# Substitutions in a minibinder against peroxyureidoacrylate/ureidoacrylate amidohydrolase

The target was peroxyureidoacrylate/ureidoacrylate amidohydrolase from Bacillales.

Target sequence: MKQALLVVDMQEIFFDLPENALYQRDRLTTKVNQLIAKARTVDCPVIFIQHTSYTAGEDLYVDTPEWEIYHKLDRQDKDPVFRKTKWDAFYQTELLPWLQKNQIQQLIFAGAQTEFCIDTSMRAAYSLGYQQNIVIKDGTSTLDSSVLRADQIIAHHENVWNGRFAQVLSVEDVQFQS

Starting minibinder: GSDNPNSIYGSDFLDPDSEEAQARRAVRLIAYLRYAELKKAEPSPENDAEIEYLHAVLAALKTATVEEMRAWLERQ

All structures and binding outcomes described here were predicted by computation, and none was measured.

## The helical face and the N-terminal loop

The first variant was N4D+Y35R. In the starting binder, Asn4 of the loop grazed target Phe116 and Ser145, while Tyr35 of helix 1 lay against target Asp16 and Leu17 and hydrogen-bonded to the aspartate. Predicted binding was greatly reduced. Arg35 formed salt bridges with target Asp16 and Glu66, but binder Arg28 lost its own bridge to Glu66, and binder Tyr32 its hydrogen bond to that residue's backbone. The new arginine may have competed for a glutamate that was already engaged.

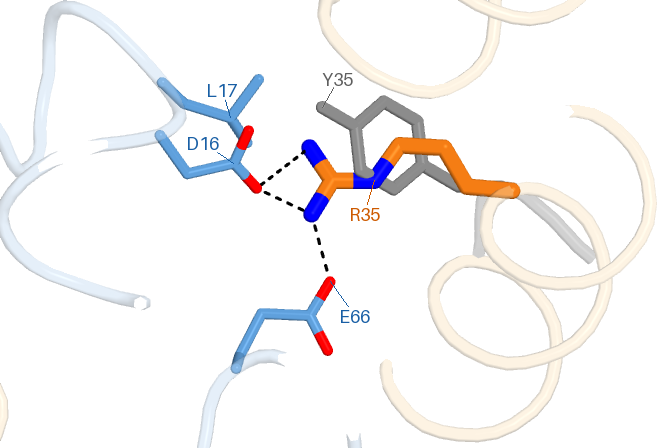
Y35R beside target Asp16, Leu17 and Glu66, with the old side chain in gray, the new one in orange and target residues in blue. Only one of the repeated predictions is pictured each time, with dashes for its possible hydrogen bonds; only those that persist from model to model count as bonds in the text.

L29R+Y32W altered helix 1 where Leu29 rested on target Ala56 and Gly57, and Tyr32 met target Pro65 and Glu66. The pair was predicted to be severely damaging. The binder could not be placed reliably, so no contacts explained the result, although either larger side chain might have fitted poorly so close to the target's backbone.

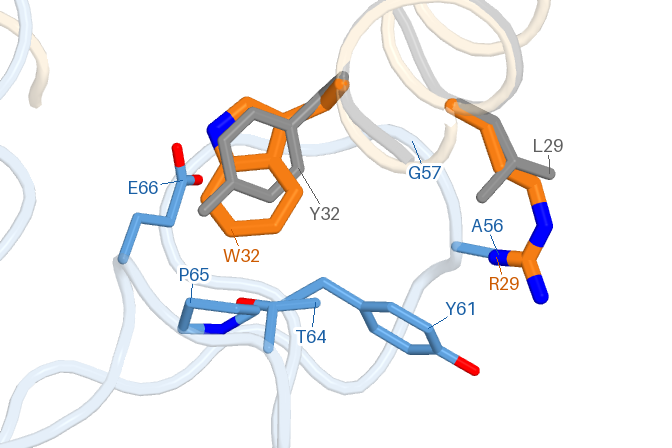
Y32W and L29R, overlaid on the earlier design's pose, near target Ala56, Gly57, Pro65 and Glu66.

In N4F+H55L, the peripheral Asn4 was replaced along with His55 of helix 2, which touched target Leu17 and Pro18 and hydrogen-bonded to target Glu19. Predicted binding was essentially unchanged, and the starting design remained the current lead. Phe4 found no stable partner and Leu55 only skimmed the surface, while binder Lys62 settled against target Glu19. The histidine's hydrogen bond therefore appeared dispensable.

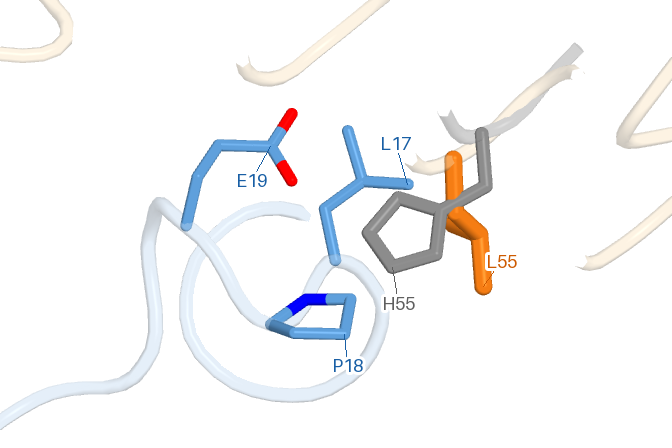
H55L with target Leu17, Pro18 and Glu19.

Y9M+Y35N exchanged two tyrosines. Binder Tyr9 reached from the loop into a pocket lined by target His51, Trp87, Gln113, Phe116 and Cys117, where it hydrogen-bonded to target Asp9, and Tyr35 covered target Asp16 and Leu17. Computed binding went down sharply. No dependable bound arrangement emerged, and the loss could not be assigned to either position.

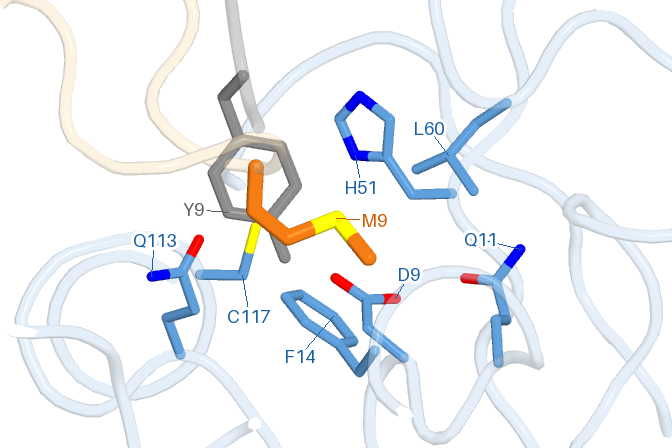
Y9M among target residues including Asp9, His51, Gln113 and Cys117.

R28A+H55F replaced Arg28 of helix 1, which formed salt bridges with target Asp59 and Glu66, and His55, which lay beside target Leu17, Pro18 and Glu19. This variant scored far below the current lead, and its position on the target was uncertain. Since position 55 had accepted leucine, removal of the arginine's charge seemed the likelier cause, though phenylalanine could also have contributed.

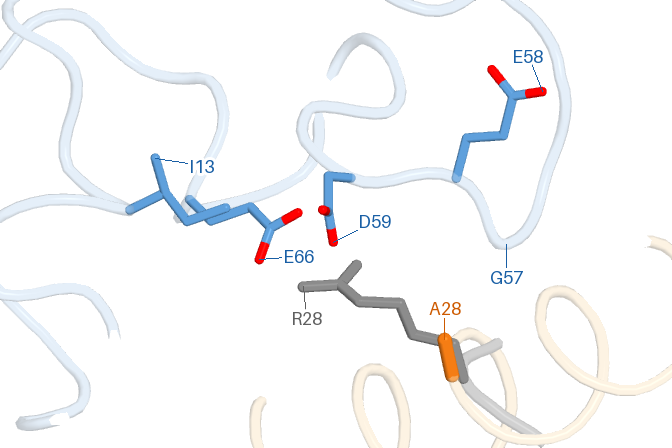
R28A, superimposed on the earlier design's pose, with target Gly57, Asp59 and Glu66.

Both substitutions in A21G+L29A fell in helix 1, where Ala21 had no regular target contact and Leu29 covered target Ala56 and Gly57. They were predicted to be strongly deleterious. Ala29 scarcely reached the surface that leucine had covered. Lost nonpolar packing was one plausible cause, and the tendency of glycine to destabilize helices was another.

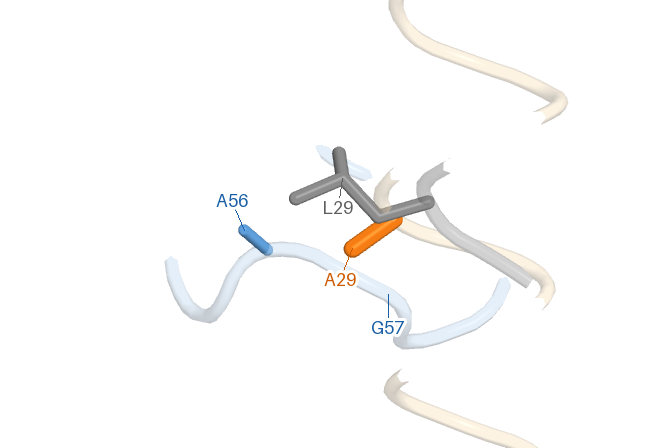
L29A opposite target Ala56 and Gly57.

## The interface margins and the contacts around target Asp16 to Asn20

D3Y+L33M changed Asp3 in the loop and Leu33 in helix 1, neither of which consistently touched the target. Predicted binding was improved, and the variant became the current lead. Met33 reached target Thr64 and binder Lys62 came to rest on target Glu19, whereas Tyr3 stayed unengaged. The flexible methionine may have extended the edge of the interface, but its effect was not separated from that of the tyrosine.

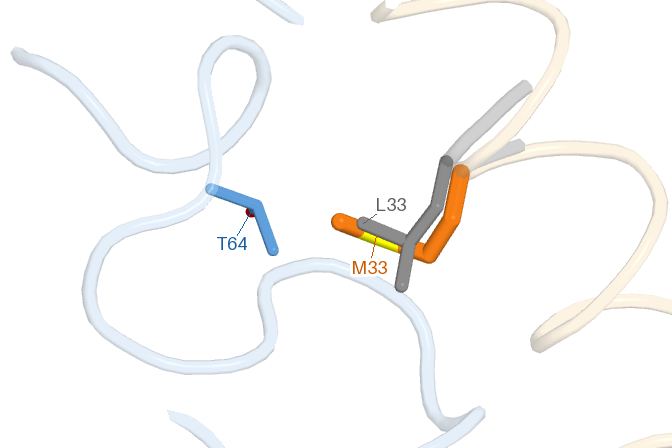
L33M next to target Thr64.

On this background, A59H+K62Y modified helix 2. Ala59 brushed target Glu19, and Lys62 lay along the same glutamate while hydrogen-bonding to target Asn20. Computed binding went down. Both new rings contacted Glu19, and Tyr62 kept the bond to Asn20, but binder Ile8 lost a backbone hydrogen bond to target Gln113. Aromatic bulk may have been a poor replacement for positive charge beside an acidic residue.

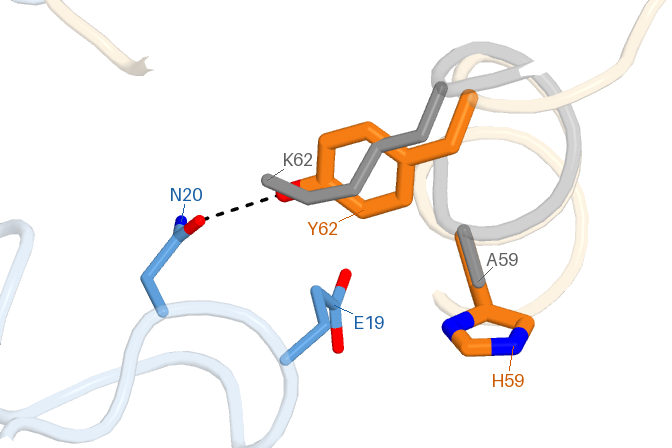
K62Y and A59H with target Glu19 and Asn20.

G1M+F13D involved binder Gly1 and Phe13, loop residues without lasting target contacts. The combination was predicted to be neutral and was not carried forward. Neither new residue engaged the target, which suggested that these positions mattered little to the interface.

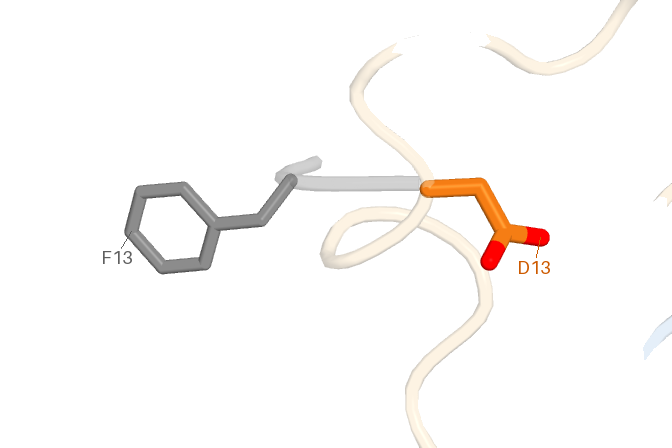
F13D, with the old binder laid onto the new pose and no target residue near enough to draw.

In D12E+L58R, the residues replaced were Asp12 of the loop, salt-bridged to target Lys86, and Leu58 of helix 2, seated against target Leu17. The variant scored well below the current lead, by a large margin. Glu12 hardly touched Lys86. Arg58 turned to target Glu19 and Glu66, and binder Tyr35 lost its hold on target Asp16. The new salt bridges apparently did not compensate for the contacts that were disturbed.

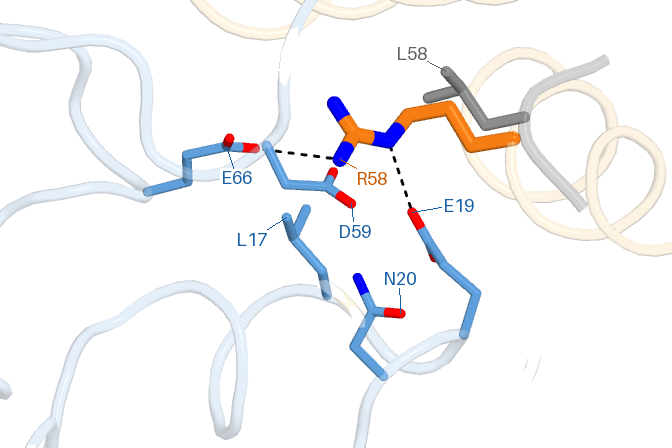
L58R with target residues including Leu17, Glu19 and Glu66.

F13D+Y35R recombined two earlier substitutions, at the unengaged Phe13 and at Tyr35, the partner of target Asp16 and Leu17. Predicted binding was reduced. Arg35 again bridged target Asp16 and Glu66, and binder Arg28 and Tyr32 again lost their polar bonds to Glu66. Because F13D had been tolerated alongside G1M, the arginine was the more probable cause.

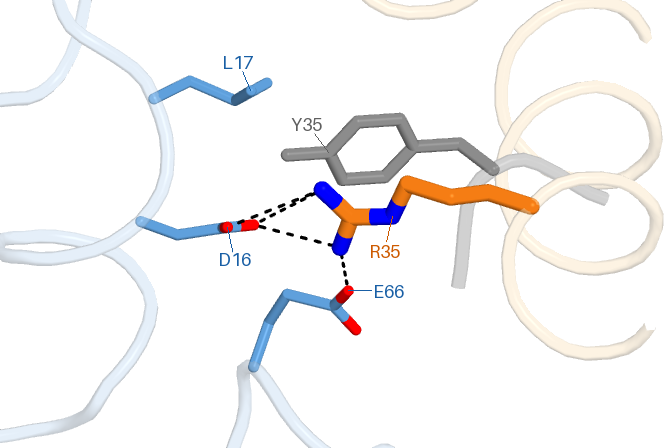
Y35R shown against target Asp16, Leu17 and Glu66.

## The pocket at target His51 and the neighboring acidic surface

Y9A+H55T shortened Tyr9, which filled the target pocket and hydrogen-bonded to target Asp9 and the backbone of Ala112 and Gln113. It also replaced His55, which contacted target Leu17, Pro18 and Glu19. The pair was predicted to be advantageous, and this variant became the current lead.

Ala9 touched target His51 and made a backbone hydrogen bond to target Trp87. Nearby, binder Ser7 gained packing and a hydrogen bond with Trp87, and binder Asn6 met target Phe116. On helix 2, Thr55 retained only the contact with target Leu17. A small residue at position 9 may have let the loop as a whole sit better, although the threonine could have shared in the gain.

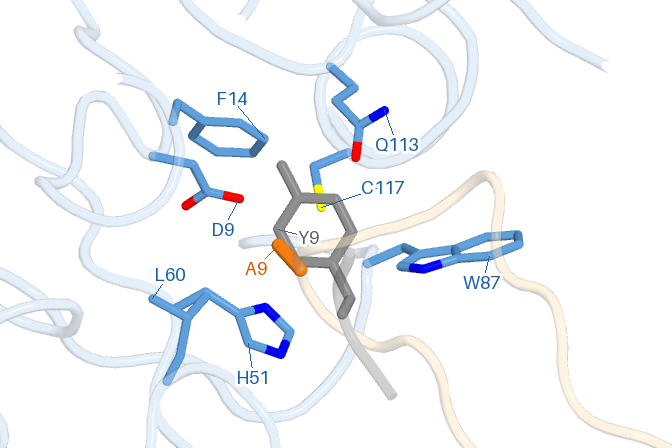
Y9A among target residues including Asp9, His51, Trp87 and Gln113.

R25W+Y32L returned to helix 1, where Arg25 lay over target Gly57 and Glu58, and Tyr32 contacted target Thr64 and Glu66, hydrogen-bonding to the latter's backbone. Computed binding fell steeply. Trp25 kept the arginine's partners and added target Thr55, but Leu32 only grazed Glu66, and binder Ala36 parted from target Pro65. Both variants that replaced Tyr32 thus fared badly, consistent with a need for its ring and hydroxyl, though neither changed it alone.

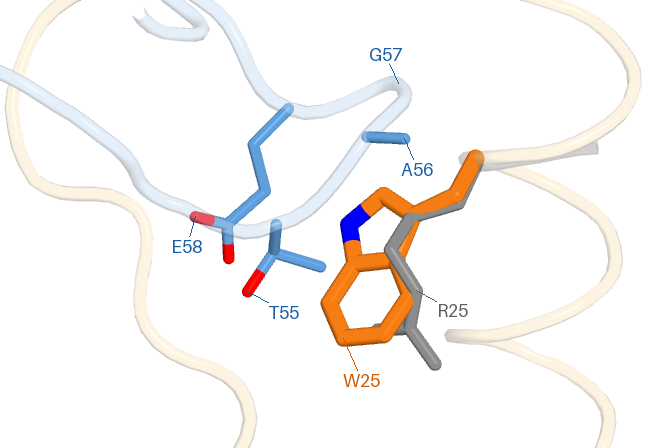
R25W beside target Thr55, Ala56, Gly57 and Glu58.

R24K+K62S concerned two basic residues. Arg24 of helix 1 formed a salt bridge with target Asp59, and Lys62 engaged target Glu19 and Asn20. The substitutions were predicted to be deleterious. Neither replacement held a steady contact, and binder Gly10 lost its backbone hydrogen bond to target Trp87. Lysine preserved the charge at position 24, so the bridge may have depended on the reach of arginine, while serine was probably too short at position 62.

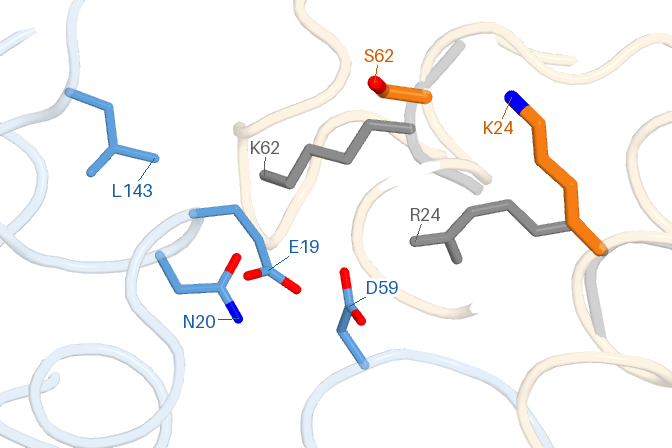
K62S and R24K with target Glu19, Asn20 and Asp59.

Y35R+T55H replaced Tyr35, still against target Asp16 and Leu17, and restored histidine in place of binder Thr55, which also touched Leu17. It scored below the current lead. His55 kept that contact, and Arg35 once more paired with target Asp16 and Glu66. In the binder's loop, Ile8 gained packing, but Gly10 lost its bonds to target His51 and Trp87, and Asp12 its bridge to target Lys86. The recurring decline with Arg35 suggested that this site favored a ring able to cover the leucine while bonding to the aspartate.

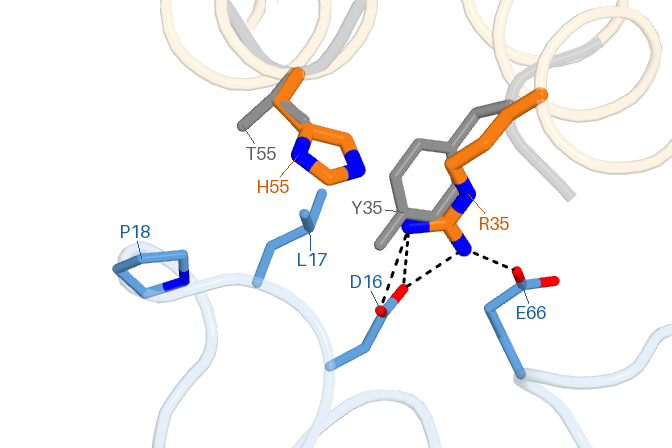
Y35R and T55H near target Asp16, Leu17, Pro18 and Glu66.

A9W+A36N enlarged two alanines: Ala9, adjoining target His51 and Trp87, and Ala36 of helix 1, resting on target Pro65. Predicted binding was reduced. Asn36 stayed on the proline, and Trp9 filled the pocket extensively, hydrogen-bonding to His51. However, binder Ser7 let go of Trp87 and binder Gly10 lost its bond to His51. Filling the pocket may have cost more in loop contacts than it returned, although a polar residue against the proline could also have been unfavorable.

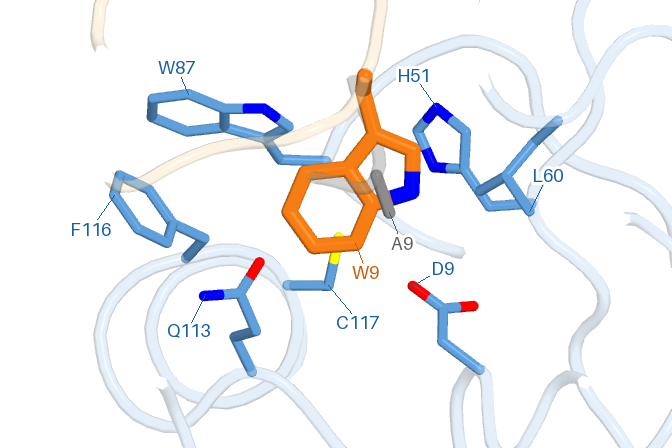
A9W surrounded by target residues including Asp9, His51, Leu60 and Trp87.

L29M+A59M introduced methionine at Leu29, which covered target Ala56 and Gly57, and at Ala59, which lightly touched target Glu19. Computed binding went down. Met29 kept the same partners and Met59 met Glu19 more fully, but binder Arg24 lost its salt bridge to target Asp59. Contacts at the substituted positions did not explain the decline, so the effect may have been indirect.

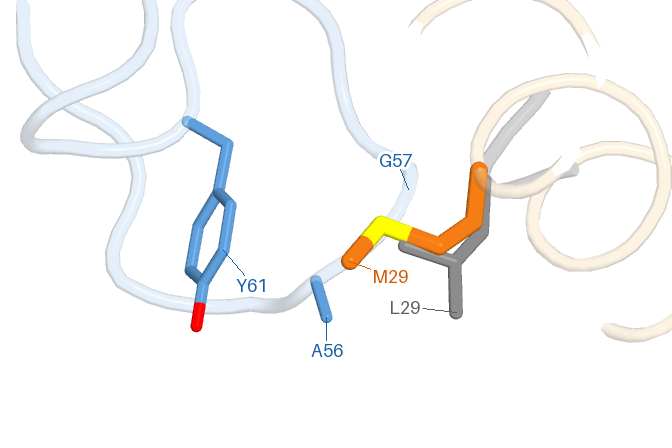
L29M with target Ala56, Gly57 and Tyr61.

R28N+A36I changed Arg28, the bridge to target Asp59 and Glu66, together with Ala36, the neighbor of target Pro65. The pair was predicted to be damaging. Ile36 remained on the proline, and Asn28 hydrogen-bonded to target Asp59 and the backbone of target Gly57, but the salt bridges from binder positions 24 and 28 disappeared. Neutral hydrogen bonds were probably a weak substitute for charge pairing on this acidic surface, though the bulkier isoleucine may have played a part.

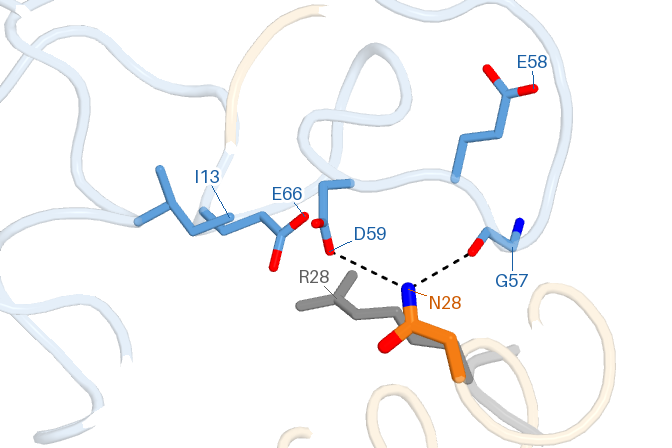
R28N facing target Gly57, Glu58, Asp59 and Glu66.

## The interface as a whole

The best design overall was the one produced by Y9A+H55T. It carried D3Y+Y9A+L33M+H55T relative to the starting design, scored above it, and had a confidently predicted interface.

Final sequence: GSYNPNSIAGSDFLDPDSEEAQARRAVRLIAYMRYAELKKAEPSPENDAEIEYLTAVLAALKTATVEEMRAWLERQ

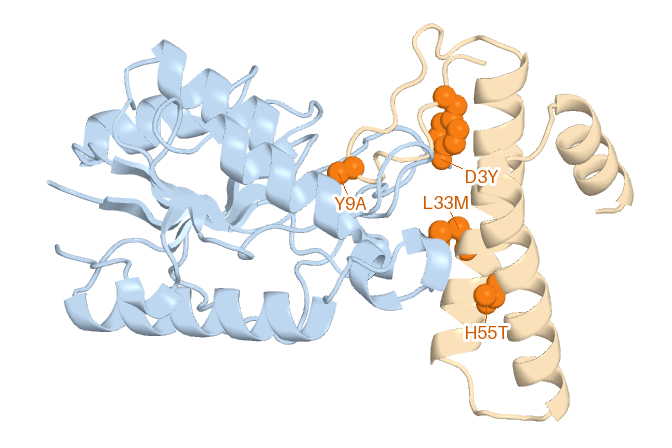
The whole final complex, with the target in pale blue, the binder in pale orange and side chains that differ from the start as orange spheres.

Because substitutions were made in pairs, the preferences of single positions remained inferences. In the loop, the predictions favored a close fit of binder residues 6 to 12. Backbone hydrogen bonds reached target His51, Trp87 and Gln113, Ile8 supplied nonpolar packing against target Ile13, Phe14 and Leu143, and Asp12 paired with target Lys86. Alanine at position 9 appeared to suit this arrangement better than a large aromatic residue.

On helix 1, they favored arginines at positions 24 and 28 facing the acidic patch of target Asp59 and Glu66, leucine at 29 over target Ala56 and Gly57, and alanine at 36 against target Pro65. Tyrosines at 32 and 35 combined packing with hydrogen bonds to target Glu66 and Asp16, respectively. On helix 2, they favored leucine at 58 against target Leu17 and lysine at 62 beside target Glu19 and Asn20, while position 55 accepted threonine or leucine.

The predictions disfavored replacing Tyr32 or Tyr35, shortening the basic residues at the interface, and adding arginine at 35 or 58, where new salt bridges came at the expense of established contacts. Extra contacts from a larger side chain generally brought no predicted benefit when other binder residues lost theirs.